# Minibinder variants against the copper chaperone PCu(A)C

The target was the copper chaperone PCu(A)C from Sphingobium.

Target sequence: MRSLLTTLLPAIGLIALTGCEKAPLYVDKATIRLSPNPETPSAGYFTVHGGSDPVTLRDVTSEAAIRVEMHDSVMKNGMMSMQRLDSVDIPAKSVVKFEPGGRHLMIWKVNPGIAATGKVTLTFIFSNGDRILVDAAVQKTGEAAPKDNGMGNMGNMTH

Starting binder sequence: NNMSKEDKKMFVIMHELMRKAAKELYKKNGGDIDKAVKEMKKKFKKYASPEVAELLFYVGLLE

This is the structural model for those sequences.
Amino acid sequence: MRSLLTTLLPAIGLIALTGCEKAPLYVDKATIRLSPNPETPSAGYFTVHGGSDPVTLRDVTSEAAIRVEMHDSVMKNGMMSMQRLDSVDIPAKSVVKFEPGGRHLMIWKVNPGIAATGKVTLTFIFSNGDRILVDAAVQKTGEAAPKDNGMGNMGNMTH
Amino acid sequence: NNMSKEDKKMFVIMHELMRKAAKELYKKNGGDIDKAVKEMKKKFKKYASPEVAELLFYVGLLE
Repeated sequence: MRSLLTTLLPAIGLIALTGCEKAPLYVDKATIRLSPNPETPSAGYFTVHGGSDPVTLRDVTSEAAIRVEMHDSVMKNGMMSMQRLDSVDIPAKSVVKFEPGGRHLMIWKVNPGIAATGKVTLTFIFSNGDRILVDAAVQKTGEAAPKDNGMGNMGNMTH
Repeated sequence: NNMSKEDKKMFVIMHELMRKAAKELYKKNGGDIDKAVKEMKKKFKKYASPEVAELLFYVGLLE
């Protein structure tokens, strides 16, 4: 058995390495910044870690929401705007972030009872047929602000 | 995305300014989110769509 493995080591090693080195496709750091206004969408963020093969993220859904859309930040006529994405390419072994100022989810009508639990399940649907379920941590807007200094911080920002 | 490098730099700067403005506008308006969001949209109307201004207000308020 040992001599057979040694004699075929280049071929068996390649097969074994291929089988042992398959990188997983996964999603982490999922969060939802819950809108305090039920008529406006909440924002969602996450990170996709590409596996051994390239895939496309085709959709993100949730049973806790009426609608979820993928968007990107764009400049349009010198103005910050956003554009809906139908899909997002995930190269092999890449790190693709949805983060403030970049790509993000728009999430309409998050169920208040589910949001109150502190997590909302998102389903990530990929071109290879994978469906990955991840619990997104819910962050509420409107928490108490830092001590009020009046105009101090505003003066710096406006200038 | 297809933004130029100059547009990307301007976006990053303005995005940060608007996020930082969110807490200040919230305090200025006595914790009234609707008034603060309206002022955010007005203050930055030449730099951001109303939808982006409102989004960045909520993002900045949580930071």

All structures and binding outcomes here came from computational prediction, and none was measured experimentally.

## The binder's C-terminus and helix 3

The first variant combined K23->Q and E63->Q, and its predicted binding was much stronger than the starting design's. Binder position 23 made no lasting target contact with either side chain. E63 had grazed target R33, whereas Q63 lay against target P100. The binder also shifted, and its D7 gained contact with target K76 and a hydrogen bond to the N77 backbone. Neither mutation could be credited alone, and both entered the baseline.

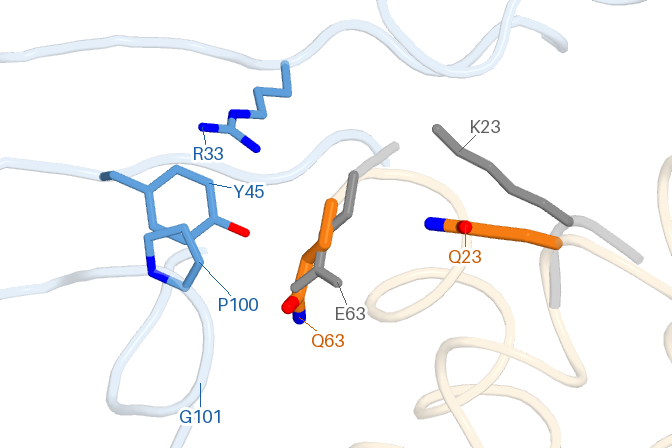
E63->Q and K23->Q, with old side chains in gray, new ones in orange and target R33, Y45, P100 and G101 in blue. Each close-up shows one of several predicted models, with close polar atoms joined by dashes; the text follows the consensus of the predictions, so the two can differ.

Y58->L weakened the modelled interaction. The tyrosine on helix 3 had rested against target T40 and P41, while the leucine met S35 in a shifted pose that cost binder D7 its new contacts. The broad ring may have helped hold the binder's orientation, and it was retained.

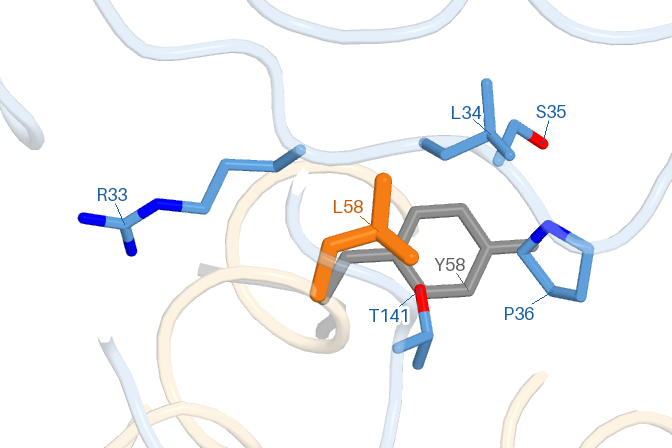
Y58->L near target S35 and P36, with the old binder overlaid on the new pose.

## Around the target's methionine-rich strands

Together, M10->W and Y47->V were predicted to destabilize the complex severely. Binder M10 had touched target M75, and the Y47 backbone had hydrogen-bonded to that of target M80. The variant could not be placed reliably, so its contacts offered no explanation, and it was dropped.

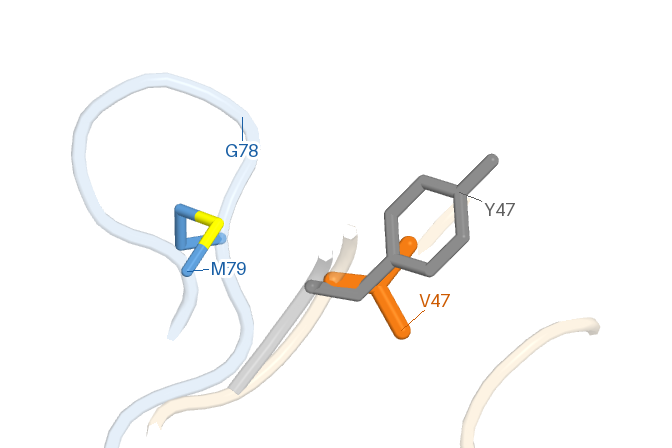
Y47->V beside target G78 and M79.

With M18->W, predicted binding was essentially unchanged. The tryptophan kept the methionine's contact with target M80 and also reached S73, but binder M14 lost touch with M80. The extra bulk seemed merely to trade contacts, and M18 stayed.

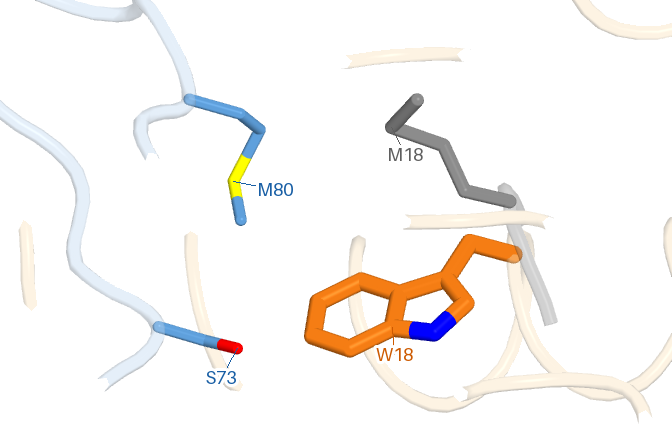
M18->W beside target S73 and M80.

The pair L56->F and Q63->E was expected to enhance affinity greatly. Binder L56 had touched target M80 and M82, and the phenylalanine extended this to S73 and S81, plausibly because a flat ring nestles well among flexible methionines. The restored E63 stayed against target P100 and hydrogen-bonded to the G101 backbone, while its own backbone bonded to target R33. This variant became the baseline.

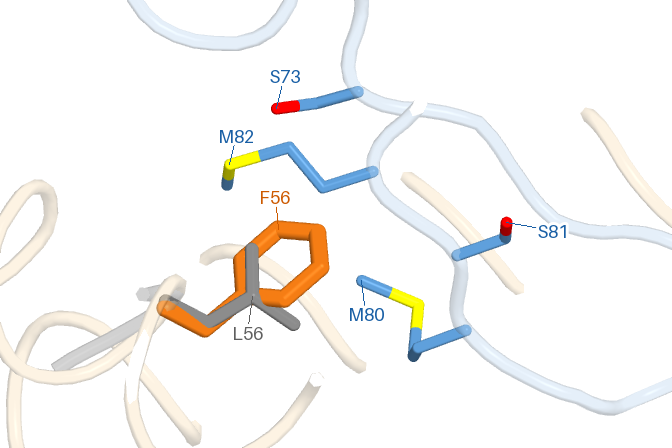
L56->F among target S73, M80, S81 and M82.

## Helix 1 and the C-terminal residue

Predicted binding was far weaker with D7->Q and E63->I. Binder D7 had hydrogen-bonded to the backbone of target N77 and G78, and E63 to that of G101. Both carboxylates were removed, and an isoleucine side chain cannot form hydrogen bonds. No dependable pose emerged to show which loss mattered, and the baseline stood.

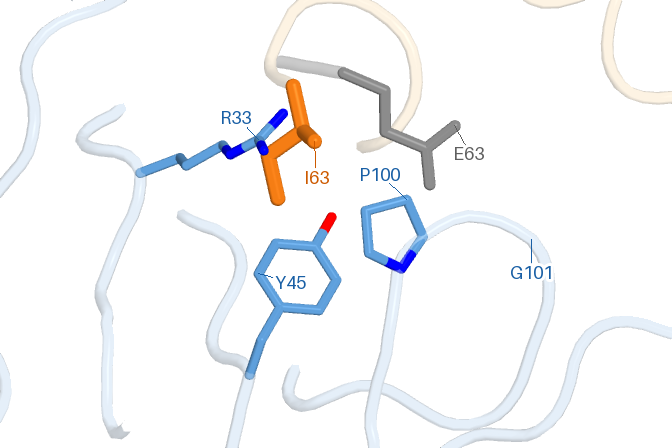
E63->I near target R33, Y45, P100 and G101, with the variant overlaid on the earlier pose.

On its own, E63->Q was expected to reduce affinity. The glutamine still touched target P100 but lost the hydrogen bonds to R33 and G101, so E63 was kept. Glutamate evidently suited this background better, which hinted that the first variant's gain had depended on Q23 or on the accompanying shift.

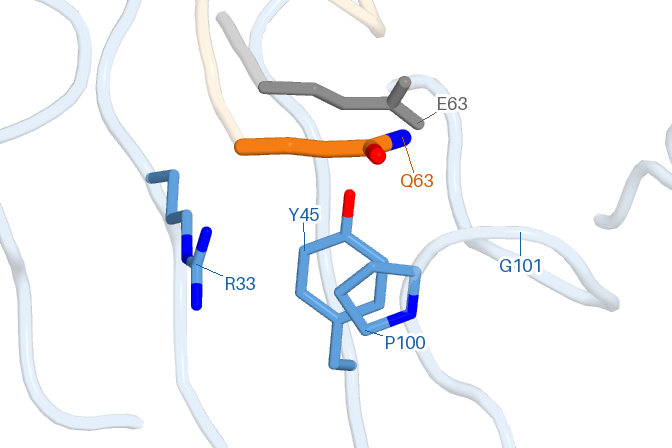
E63->Q near target R33, Y45, P100 and G101.

The modelled interaction became much weaker with M10->D and F11->V, and both were discarded. Binder D10 only brushed target M75, a poor partner for a charged group. V11 kept the phenylalanine's contacts with target S73, V74, M75 and M80 but fell short of G101. Binder D7 also lost contacts, suggesting that helix 1 had loosened.

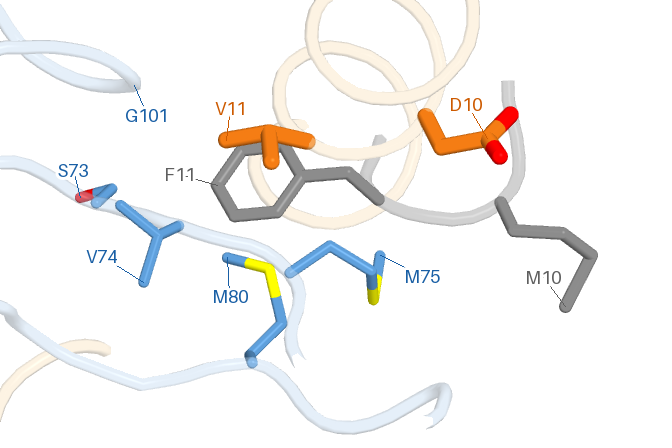
F11->V and M10->D near target S73, V74, M75, M80 and G101.

A48->F with E63->D was predicted to destabilize the complex markedly and was not kept. Binder A48 had only skimmed target M79 and M80. A ring there might have crowded the loop, or the shorter aspartate might have missed target G101, but the pose was too uncertain to tell.

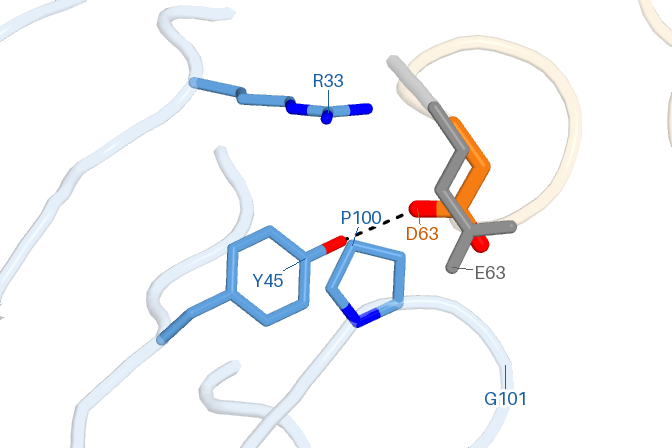
E63->D near target R33, Y45, P100 and G101.

Combining F11->L and K46->F gave weaker predicted binding, leaving the baseline unchanged. Binder position 46 remained at the fringe of target M79. Like valine, leucine at 11 failed to reach target G101, and binder D7 lost its bond to G78. Hydrophobicity without the ring's reach was perhaps not enough.

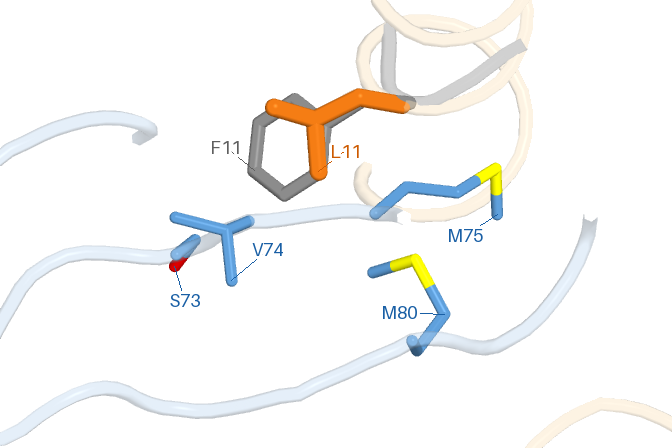
F11->L near target S73, V74, M75 and M80, with the old binder overlaid on the new pose.

## Helix 3 and the N-terminal loop

G60->L was predicted to stabilize the complex and joined the baseline. Neither residue touched the target consistently, but binder V59 gained contact with target M106, and binder L62 with R33. Leucine favors a helix far more than glycine does, so it may have steadied helix 3 and positioned those neighbors.

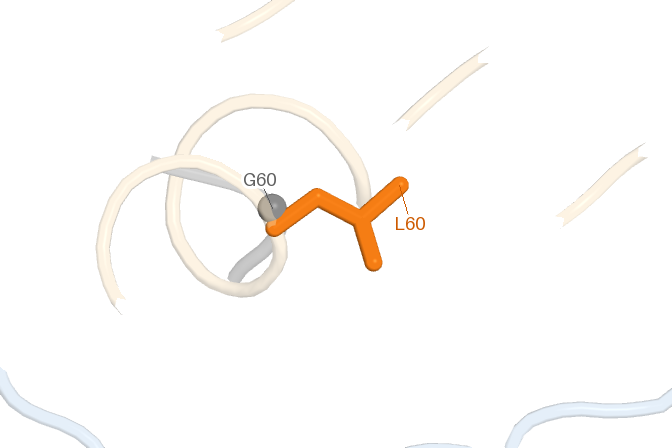
G60->L, with no target residue close enough to be drawn.

A large drop in affinity was expected for M3->F with F11->L, so neither was adopted. Binder M3 had lain against target V74 and M75, whereas F3 found no lasting partner. L11 again missed target G101. The predicted drop was larger than in the earlier L11 variant, suggesting a role for M3, although the backgrounds differed.

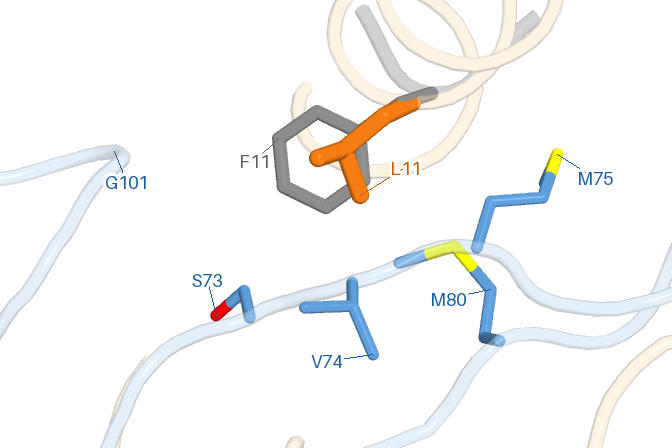
F11->L near target S73, V74, M75, M80 and G101.

L55->Y and Y58->M made the modelled interaction far weaker and were set aside. Binder L55 had sat against target M82 and M106, but the tyrosine touched H104 and hydrogen-bonded to Y45 instead. Binder M58 kept target P41 and exchanged T40 for M106. The binder moved, and its D7 lost the contacts with target K76, N77 and G78, which may have outweighed the new bond.

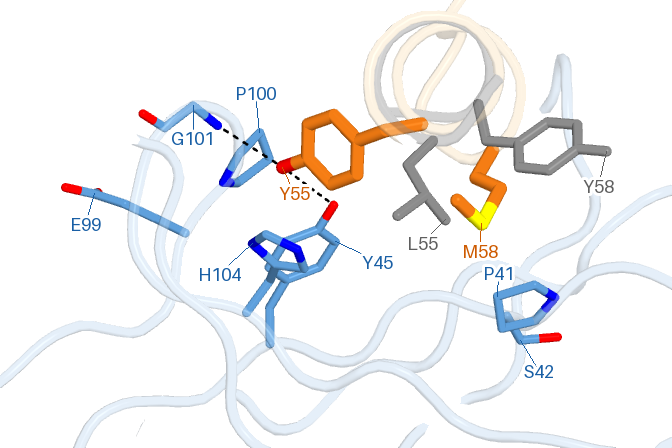
L55->Y and Y58->M near target P41, Y45 and H104, with the old binder overlaid on the new pose.

Predicted binding also fell sharply with M10->V and L55->W, which were not carried forward. Binder V10 still touched target M75, and W55 added target A43 and H104 to the leucine's contacts. Yet the pose shifted and D7 lost the same contacts, possibly because the bulky indole displaced the binder.

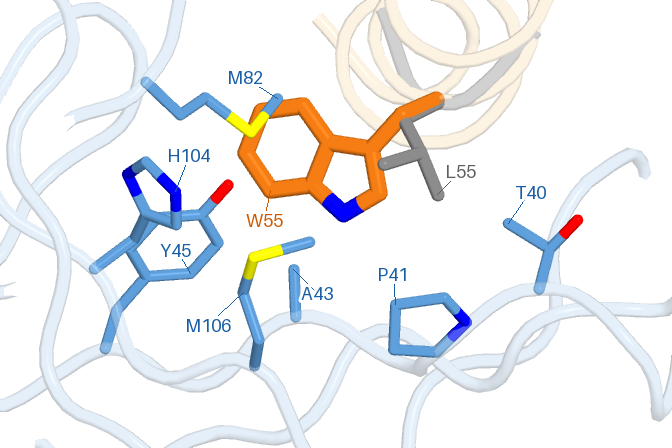
L55->W near target A43, M82, H104 and M106, with the old binder overlaid on the new pose.

## The loop before helix 3 and the surface around target R33

For Y47->K with L62->D, the predicted complex was strongly destabilized, and the baseline held. Binder K47 preserved the backbone hydrogen bond to target M80. L62 had fitted against target R33, S35, S42 and A43, with its backbone bonded to R33. The aspartate replaced all this with a salt bridge to R33, apparently a poor trade, and binder D7 lost its hydrogen bonds in the shifted pose.

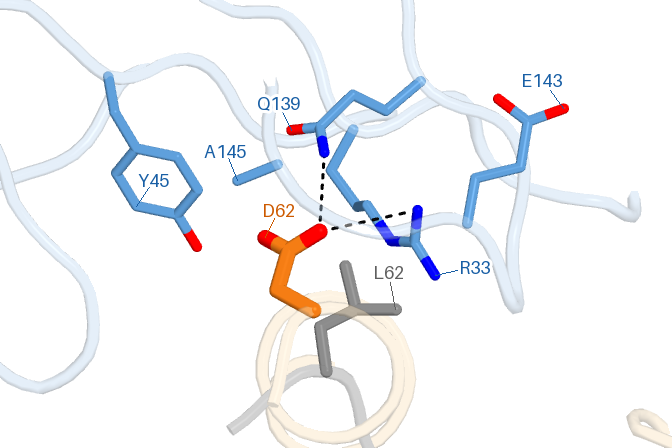
L62->D near target R33 and Y45, with the old binder overlaid on the new pose.

Y47->S and L55->Y were expected to reduce affinity substantially and were dropped. Binder S47 kept the backbone bond to target M80, while Y55 retained target M82 and M106 and added a hydrogen bond to H104. The contacts did not explain the loss, although every variant with an aromatic residue at 55 had fared poorly.

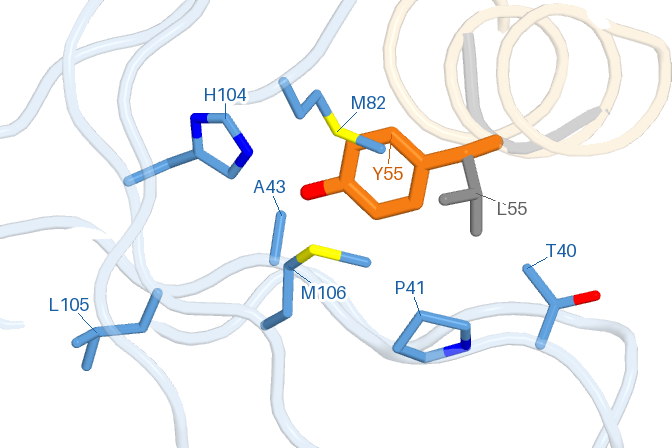
L55->Y near target M82, H104 and M106, with the old binder overlaid on the new pose.

## The ends of the binder

The modelled interaction weakened greatly with M3->K and L62->F, and neither was retained. Binder K3 lost the methionine's contacts with target V74 and M75. F62 only grazed target R33 and T141, suggesting that the ring did not fit where leucine had. Binder D7 again came away from target K76, N77 and G78.

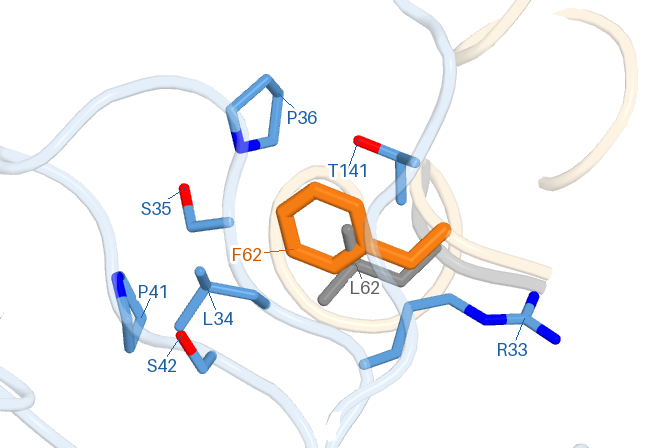
L62->F near target R33, S35, S42 and T141.

N1->Q left predicted binding about the same. Binder N1 had touched target V74 and hydrogen-bonded to Q83, whereas the glutamine made only glancing contact with these residues and D72. That terminal bond therefore seemed to contribute little, and N1 remained.

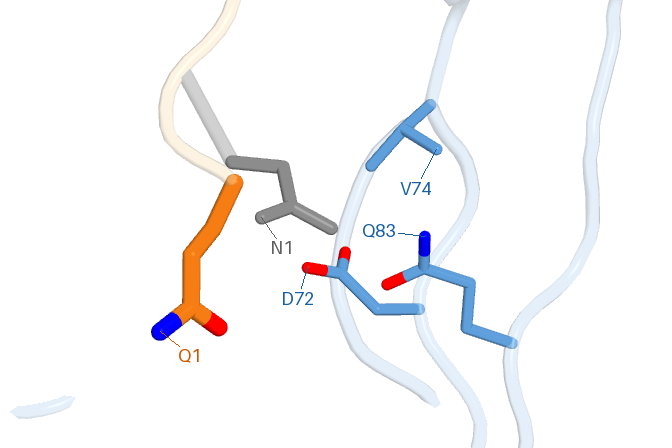
N1->Q near target D72, V74 and Q83.

## What the target wants from a binder

The best design was the baseline carrying K23->Q, L56->F and G60->L, with E63 restored. Its predicted binding was far stronger than the starting design's, and its interface was modelled with confidence.

Final binder sequence: NNMSKEDKKMFVIMHELMRKAAQELYKKNGGDIDKAVKEMKKKFKKYASPEVAELFFYVLLLE

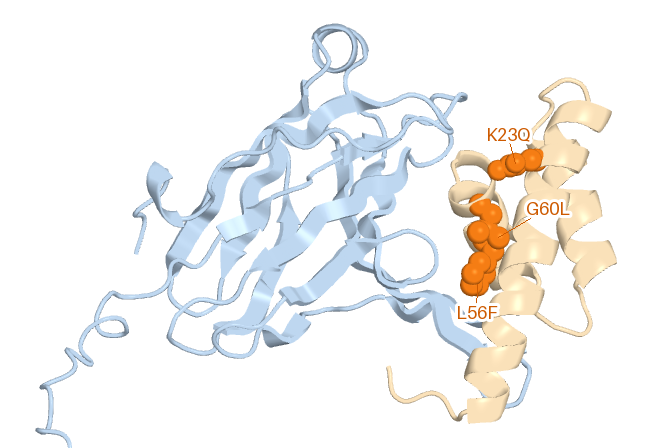
The final complex, with the target in pale blue, the binder in pale orange and side chains that differ from the start as orange spheres.

The predictions favored hydrophobic side chains of matching size around target M75, M80, M82 and M106: methionines at binder positions 3 and 10, phenylalanines at 11 and 56, and leucine at 55. They also favored tyrosine at 58 against target T40 and P41, and leucine at 62 beside target R33 and A43. Of these, only Y58 was tested by a single mutation.

At the edges, the predictions favored acidic hydrogen-bond acceptors. Binder D7 bonded to the backbone of target N77 and G78, and many variants with weaker predicted binding lost one or both bonds. Binder E63 was preferred over glutamine and, in the final model, lay against target P100 and bonded to Y45. Away from the target, a helix-forming leucine was favored at 60, while positions 1 and 18 tolerated the changes tried.

The predictions argued against aromatic bulk at binder positions 55 and 62, smaller side chains at 11 and 58, and charges at 3, 10 and 62, though most of this evidence came from paired mutations. They did not favor an added hydrogen bond or salt bridge when it came at the expense of existing hydrophobic contacts and the D7 hydrogen bonds.